Side-chain replacements in a nanobody against a MazF family toxin

The target was the MazF family toxin of a Lactobacillaceae toxin-antitoxin system.

Target sequence: MKIENTDIVYAYVRFSDKSGGKSRPVLIFQMPGYPLIAYKITSRYDNKPDYLKRVFYEIKHWQEAGLRKKSWVDTAFKIDMNRLQIVSIFGQLHIEDVIGLRDFINQL

Starting nanobody, numbered sequentially along the chain: QVQLQESGGGLVQPGGSLRLSCAASGDIFSILYMGWYRQSPGKQRELVATISSSNRKHHVYSVKGRFTISRENAKNAWYLQMNSLKPEDTGVYYCHALDSRLLYSWGQGTQVTVSS

Here is the predicted structure of the unmutated complex.
């Protein structure tokens, strides 16, 4: 299974304490000059504190990206690729969201 | 870096067809996304259609069913087939690429004029 930059995948994510893991959607994304990593994708936004909401990028074209509902990229929840076991590919981020996410991250 | 050159624009009557071409050169294997944008007189440049490195296509609602983005890997070329053209489709059409460094490249543009 070939995984590419900007792919949205369903992956088993091992906990950092190695006590187990949880499967979830993640975005495979590489900012220029940095390693390829994964970011958590969540559909849970409205009940989050403001300090968390400030680092959630709203995916504008989530349906075209293969997601089933409005979703955000949690830019503070970075996951090393070695913690992932890829289960399946949902899709790929729309070009406008790649640009939007790049700009969002650069402004933090 | 990627260099892009559009061709295929022109004057056409309403209901007519045109096929725009984009020739790419340079670091073409780094391209993540290719798009076609257009700019009508007095308006901002707007997305028309995109295709990703994984061949995922998207067309904006106003052109869906009338325009089709495609690519031809053997020629390092991408196309916009435009059918059932309307006067509101008039504008300068730009080929656009986003590479793996998340850097933009633009073509110089090709004029499409739809008028009777």

All structures and binding changes came from a model's prediction of each variant's interface, and none was measured.

The first mutant carried R101Q in CDR3 of the binder, where the arginine only grazed P32 in a target loop. Once R101Q was introduced, the predicted interaction with the target persisted essentially unaltered. The glutamine made the same marginal contact, which suggested that the positive charge contributed little here. The starting design remained the incumbent, the best design so far and the parent of the next mutant.

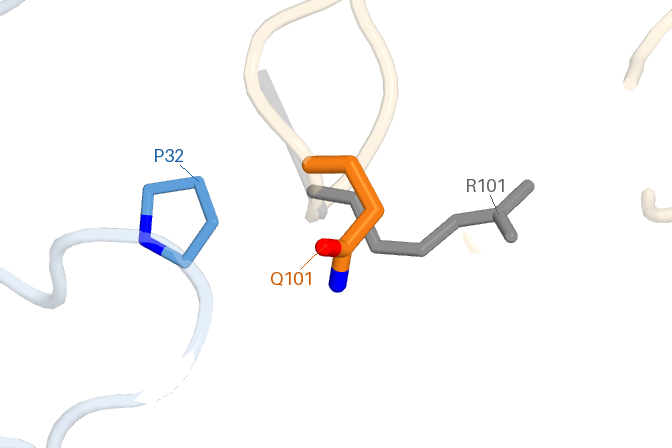
R101Q beside target P32, with the old side chain in gray, the new one in orange and the target in blue. In every panel, a dashed line is a polar contact in that particular model; only those that persist from model to model count as bonds in the text.

The replacement L98I changed a CDR3 leucine that rested against I95 and V98 on a target helix. As far as predicted binding went, L98I was beneficial. The isoleucine kept both contacts and also reached target I99. Elsewhere, binder L32 settled against target E4 and N5, and binder L47 against target I95, while binder S54 lost a hydrogen bond to target E4 and binder L102 lost its packing against target R102. Isoleucine is the same size as leucine but branches closer to the backbone, a shape that probably fitted this hydrophobic surface better. The L98I mutant became the incumbent.

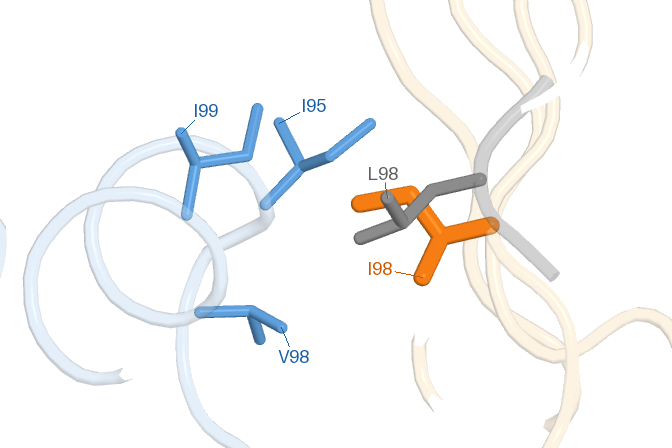
L98I with target residues I95, V98 and I99.

In CDR2, S53Y replaced a serine that formed a hydrogen bond with target E4. In silico, S53Y lowered affinity for the target sharply. The tyrosine lay against target E4 and Q92 and hydrogen-bonded to target D7. Other contacts appeared too, although binder I98 lost touch with target V98. The gains apparently could not make up for losing the bond to E4 and accommodating a bulky ring, and the serine was kept.

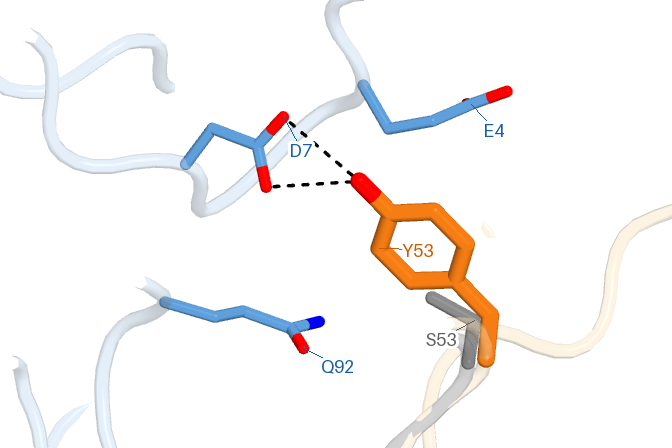
S53Y with target residues E4, D7 and Q92.

The R56N mutant shortened a CDR2 arginine that leaned on G91 in a target strand. On this prediction, R56N made binding no different to speak of. The asparagine only brushed target Q92, and binder S54 lost its hydrogen bond to that residue. Neither the arginine's charge nor its contact with G91 seemed to matter much. The incumbent stayed as it was.

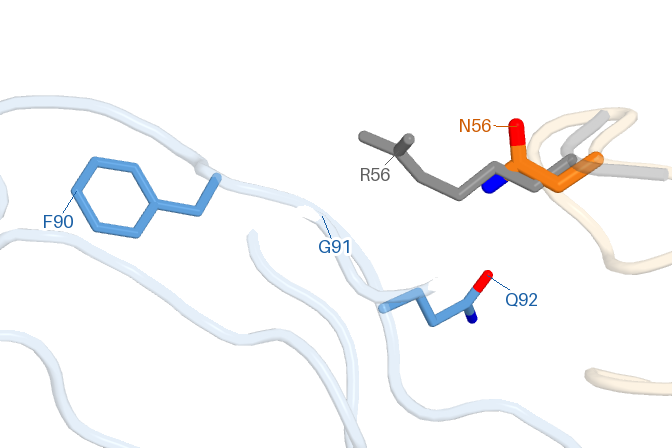
R56N beside target residues F90, G91 and Q92.

With I98T, threonine took the place of the CDR3 isoleucine that covered target I95, V98 and I99. The binder with I98T was predicted to underperform the incumbent by a wide margin. Of those partners, threonine held only I95, and contacts from binder L47 to target I95 and from binder L102 to target P32 also disappeared. Threonine branches at the same carbon as isoleucine but is smaller and polar, so the site appeared to need hydrophobic bulk as well as shape. Isoleucine was retained.

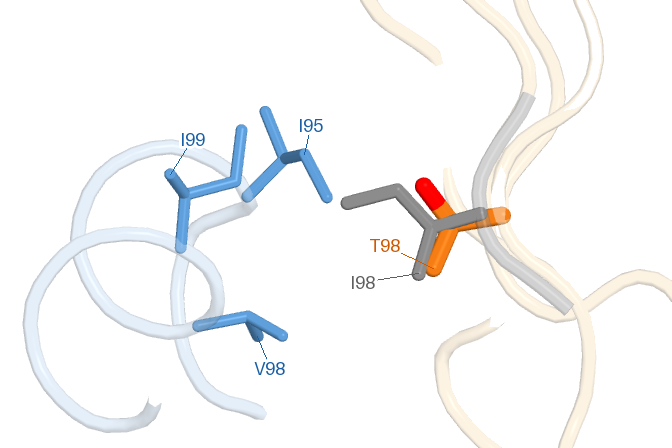
I98T against target residues I95, V98 and I99.

In CDR1, L32H replaced a leucine that lay along the target loop residues E4 and N5. Once L32H was introduced, the modelled interaction weakened greatly. The mutant could not be placed on the target reliably, so there were no trustworthy contacts to explain the result. A flat, polar imidazole may have been a poor substitute for leucine's aliphatic surface. The replacement was dropped.

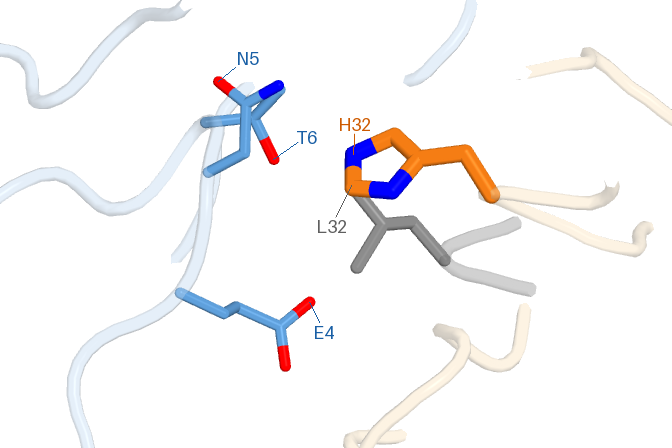
L32H near target residues E4, N5 and T6.

The Y33W mutant altered the neighbouring CDR1 tyrosine, which nestled among target T6, Q92, L93, I95 and V98 and hydrogen-bonded to T6 and the backbone of L93. For predicted binding to the target, Y33W was severely detrimental. The model gave no dependable arrangement for this complex, leaving the cause uncertain. Tryptophan is larger than tyrosine and lacks its hydroxyl, so it plausibly could neither fit the same space nor make the same bonds. The incumbent kept its tyrosine.

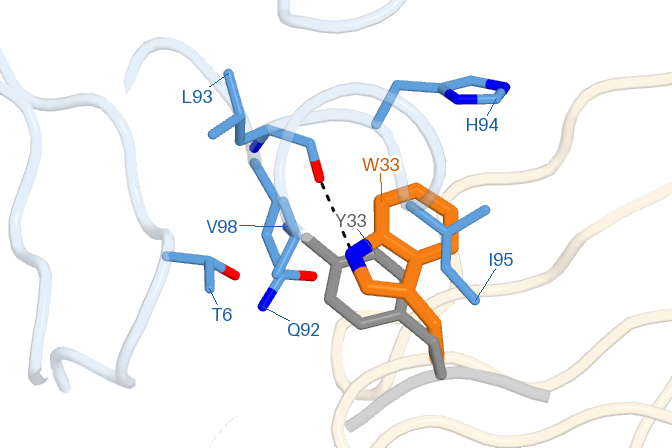
Y33W with target residues T6, Q92, L93, H94, I95 and V98.

The replacement S53V put a small hydrophobic side chain where the CDR2 serine hydrogen-bonded to target E4. In silico, S53V reduced affinity by a large amount. Valine touched E4 but could not bond to it. The binder also lost the L32 contact with target E4, the S54 hydrogen bond to target Q92 and the L102 contact with target P32. Since valine and tyrosine differ greatly in size and both gave up the bond to E4, a small, well-placed hydroxyl seemed to be what this position needed. Serine again stayed.

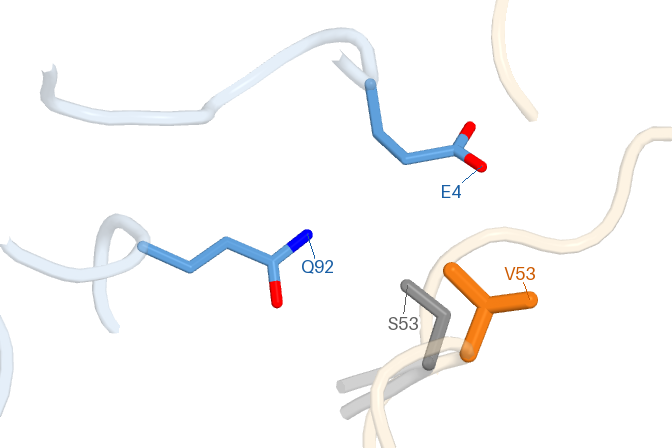
S53V with target residues E4 and Q92.

In CDR3, L103K replaced a leucine that made only glancing contact with R102 on the target helix. On this prediction, L103K made binding weaker. The lysine found no consistent partner on the target, and the loss of so faint a contact hardly explained the outcome. One possibility was repulsion between the new positive charge and the target arginine. The mutant was set aside.

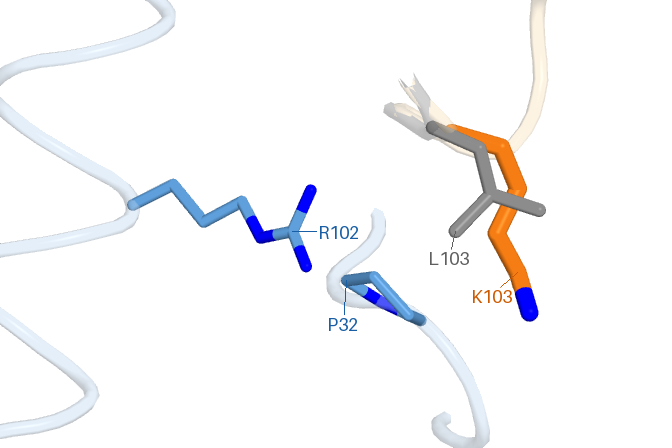
L103K near target residues P32 and R102.

The H58N mutant changed a CDR2 histidine that sat against target E64 and H94. In the model, the binder with H58N fell far short of the incumbent. Asparagine still touched both residues, but contacts shifted elsewhere. Among the changes, binder S54 and Y104 gained hydrogen bonds to target E4 and R102 respectively, while binder L32, S54 and I98 lost their respective contacts with target E4, Q92 and V98. This mixed picture gave no clear cause, though a small amide probably offered less packing surface than a ring. H58N was not carried forward.

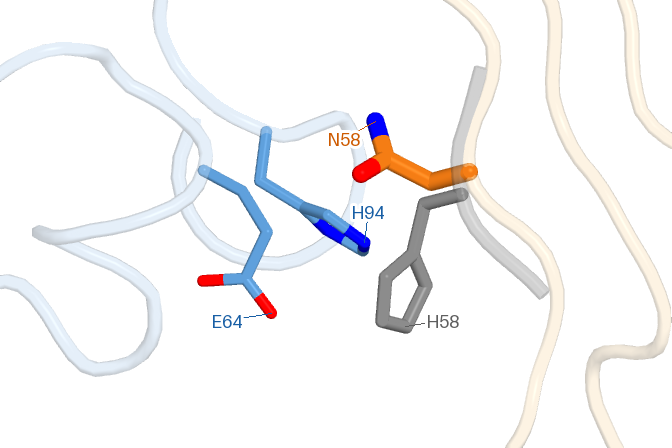
H58N with target residues E64 and H94.

The replacement H58W exchanged the same histidine, still resting on target E64 and H94, for tryptophan. Once H58W was introduced, the predicted interaction strengthened. The indole kept both partners and extended to H61 in a target loop, with no contacts gained or lost elsewhere. Together with the asparagine result, this suggested that the patch rewarded a broad aromatic face. The mutant, carrying both L98I and H58W, became the incumbent.

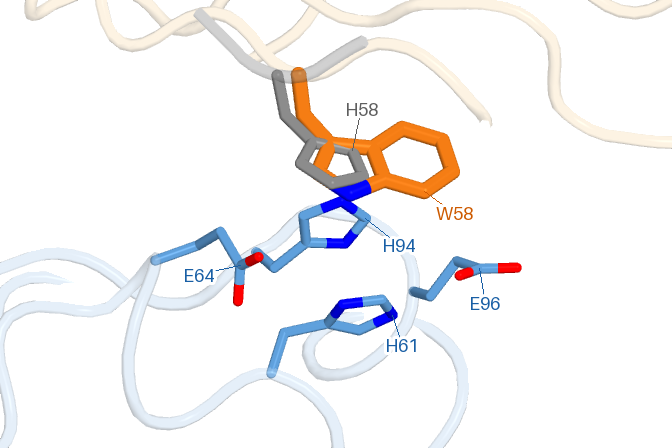
H58W with target residues H61, E64, H94 and E96.

R56N was then tried in this new background, where the CDR2 arginine still lay on target G91. As far as computed binding went, R56N was neutral. This time the asparagine formed a hydrogen bond with target Q92, while binder S54 again lost its own. One bond may simply have stood in for the other, although the similar outcome in both backgrounds pointed to a tolerant position. The incumbent kept its arginine.

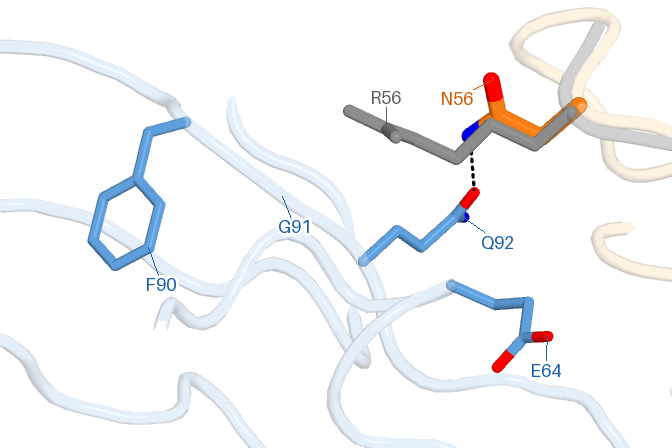
R56N with target residues E64, F90, G91 and Q92.

The L103M mutant altered a CDR3 leucine that, in the current incumbent, rested against target P32. In silico, L103M did not appreciably alter affinity. Methionine made the same contact with the proline. Set beside the lysine result, this suggested that the position cared more about an uncharged, hydrophobic side chain than about its exact shape. Leucine remained in place.

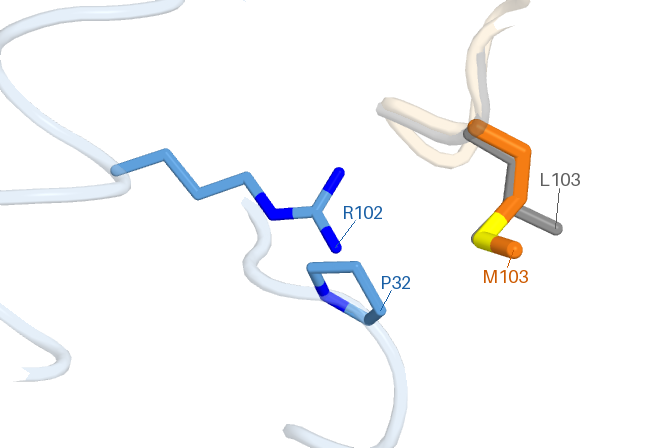
L103M near target residues P32 and R102.

In CDR2, S52A removed the hydroxyl of a serine that hydrogen-bonded to target Q92. On this prediction, S52A left binding about the same. Alanine merely skimmed Q92, so the bond seemed dispensable, perhaps because binder S54 also bonded to that glutamine. The contrast with binder S53 suggested that hydrogen bonds from adjacent serines can differ widely in worth. The incumbent was unchanged.

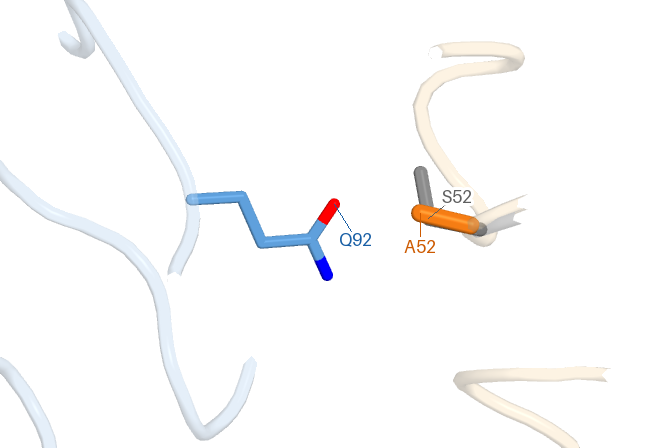
S52A beside target residue Q92.

The replacement Y33F removed the hydroxyl from the CDR1 tyrosine, which bonded to target T6 and the L93 backbone while lying among those residues and target Q92, I95 and V98. The binder with Y33F was predicted to underperform the incumbent severely. Phenylalanine still touched Q92, I95 and V98 but lost both the bonds and the packing with T6 and L93. Among other shifts, binder I98 parted from target V98, and binder L103 from target P32. Because the ring itself was preserved, the hydroxyl was the likely anchor, satisfying polar groups beside a hydrophobic patch. Tyrosine was retained.

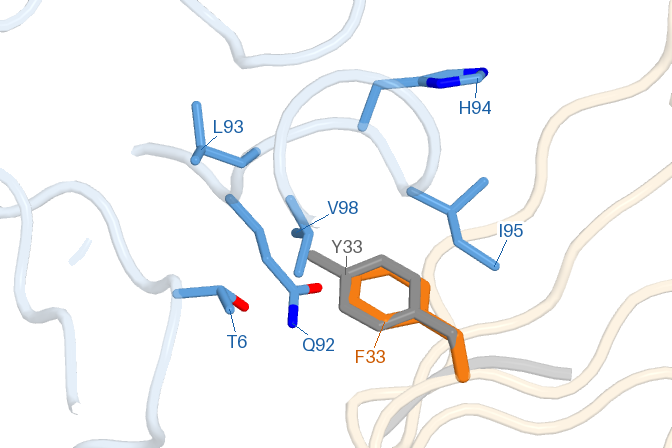
Y33F among target residues T6, Q92, L93, H94, I95 and V98.

The I98L mutant restored the original CDR3 leucine where isoleucine contacted target I95, V98 and I99. For modelled binding to the target, I98L was detrimental. Leucine now reached the same helix residues, so touching I99 could not alone explain isoleucine's advantage. Binder L102 gained packing against target R102, but binder L32 lost contact with target E4, binder Y33 lost its packing against target L93, and the backbone of binder S100 lost a hydrogen bond to target N5. Isoleucine probably helped to seat the surrounding loops, and it stayed.

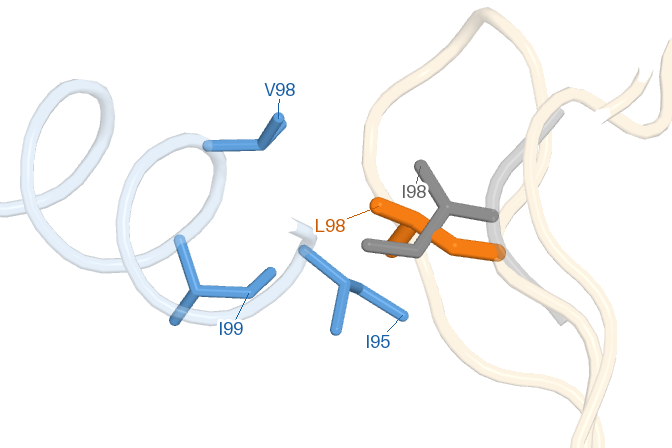
I98L against target residues I95, V98 and I99.

With Y104E, an acidic side chain replaced a CDR3 tyrosine that lay across I99 and R102 of the target helix. In silico, Y104E left affinity roughly where it had been. The glutamate formed a salt bridge with target R102 but gave up I99. Binder L102 gained packing against target R102 while leaving target N5 and P32, and binder I98 lost target V98. The charge pair apparently just offset the lost packing, and the replacement was not adopted.

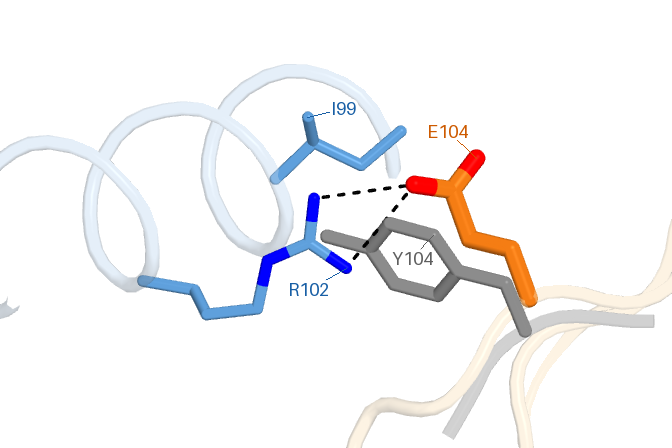
Y104E with target residues I99 and R102.

The R101L mutant changed the CDR3 arginine that now lightly brushed target N5, Q30, M31 and P32. On this prediction, R101L made no real difference to binding. Leucine had only faint contact with target Q30 and P32. Charged, polar and hydrophobic side chains had thus fared alike here, as would be expected at the rim of an interface. The incumbent stood.

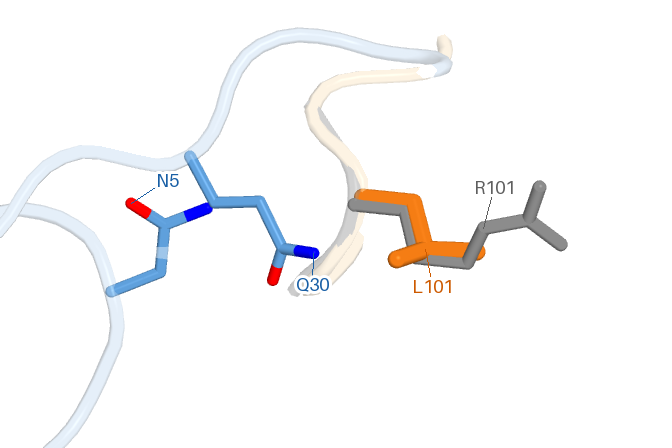
R101L near target residues N5 and Q30.

The replacement Y33V put a short, branched side chain in place of the CDR1 tyrosine that bonded to target T6 and the L93 backbone and pressed against target Q92, I95 and V98. The binder with Y33V trailed far behind the incumbent in predicted binding. No reliable bound structure emerged, so its contacts could not be read. Valine has neither ring nor hydroxyl, and the results with tryptophan, phenylalanine and valine together implied that the site needed a hydroxyl held at tyrosine's reach. Y33V was discarded.

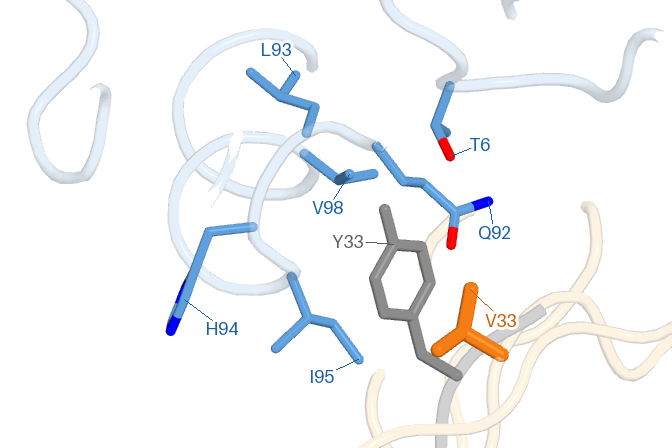
Y33V with target residues T6, Q92, L93, H94, I95 and V98.

The best design overall carried H58W and L98I. It was predicted to bind far better than the starting nanobody, and its interface was modelled with confidence.

Final sequence: QVQLQESGGGLVQPGGSLRLSCAASGDIFSILYMGWYRQSPGKQRELVATISSSNRKWHVYSVKGRFTISRENAKNAWYLQMNSLKPEDTGVYYCHAIDSRLLYSWGQGTQVTVSS

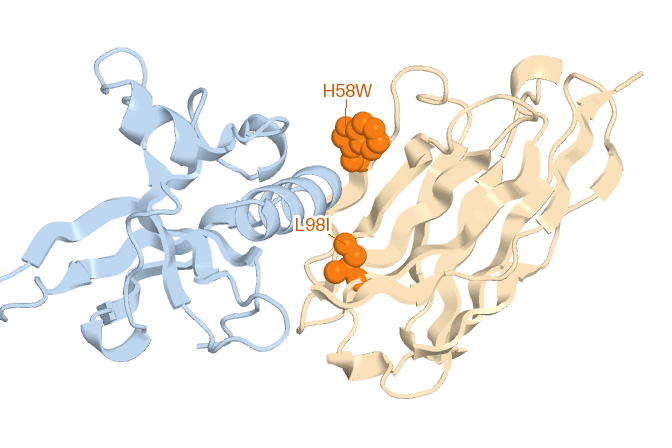
The final complex, with the target in pale blue, the binder in pale orange and the side chains introduced by H58W and L98I as orange spheres.

The predictions favored a binder that covered the target's hydrophobic helix face at I95, V98 and I99 and made specific hydrogen bonds beside it. On the binder, this meant tyrosine at 33, bonding to target T6 and the L93 backbone, and isoleucine at 98, lying on the helix. It also meant a broad aromatic side chain at 58, where tryptophan spanned target H61, E64 and H94, along with serine at 53 to bond with target E4 and leucine at 32 against target E4 and N5. Binder L47, T50 and L102 also lined the interface, but they were never replaced, so their preferences remained unknown.

The predictions argued against replacing binder Y33, even with phenylalanine, and against histidine at 32, tyrosine or valine at 53, asparagine at 58, threonine or leucine at 98, and lysine at 103. They left more freedom at binder positions 52, 56, 101 and 104, and allowed methionine at 103, although none of the replacements tried at these positions improved computed binding.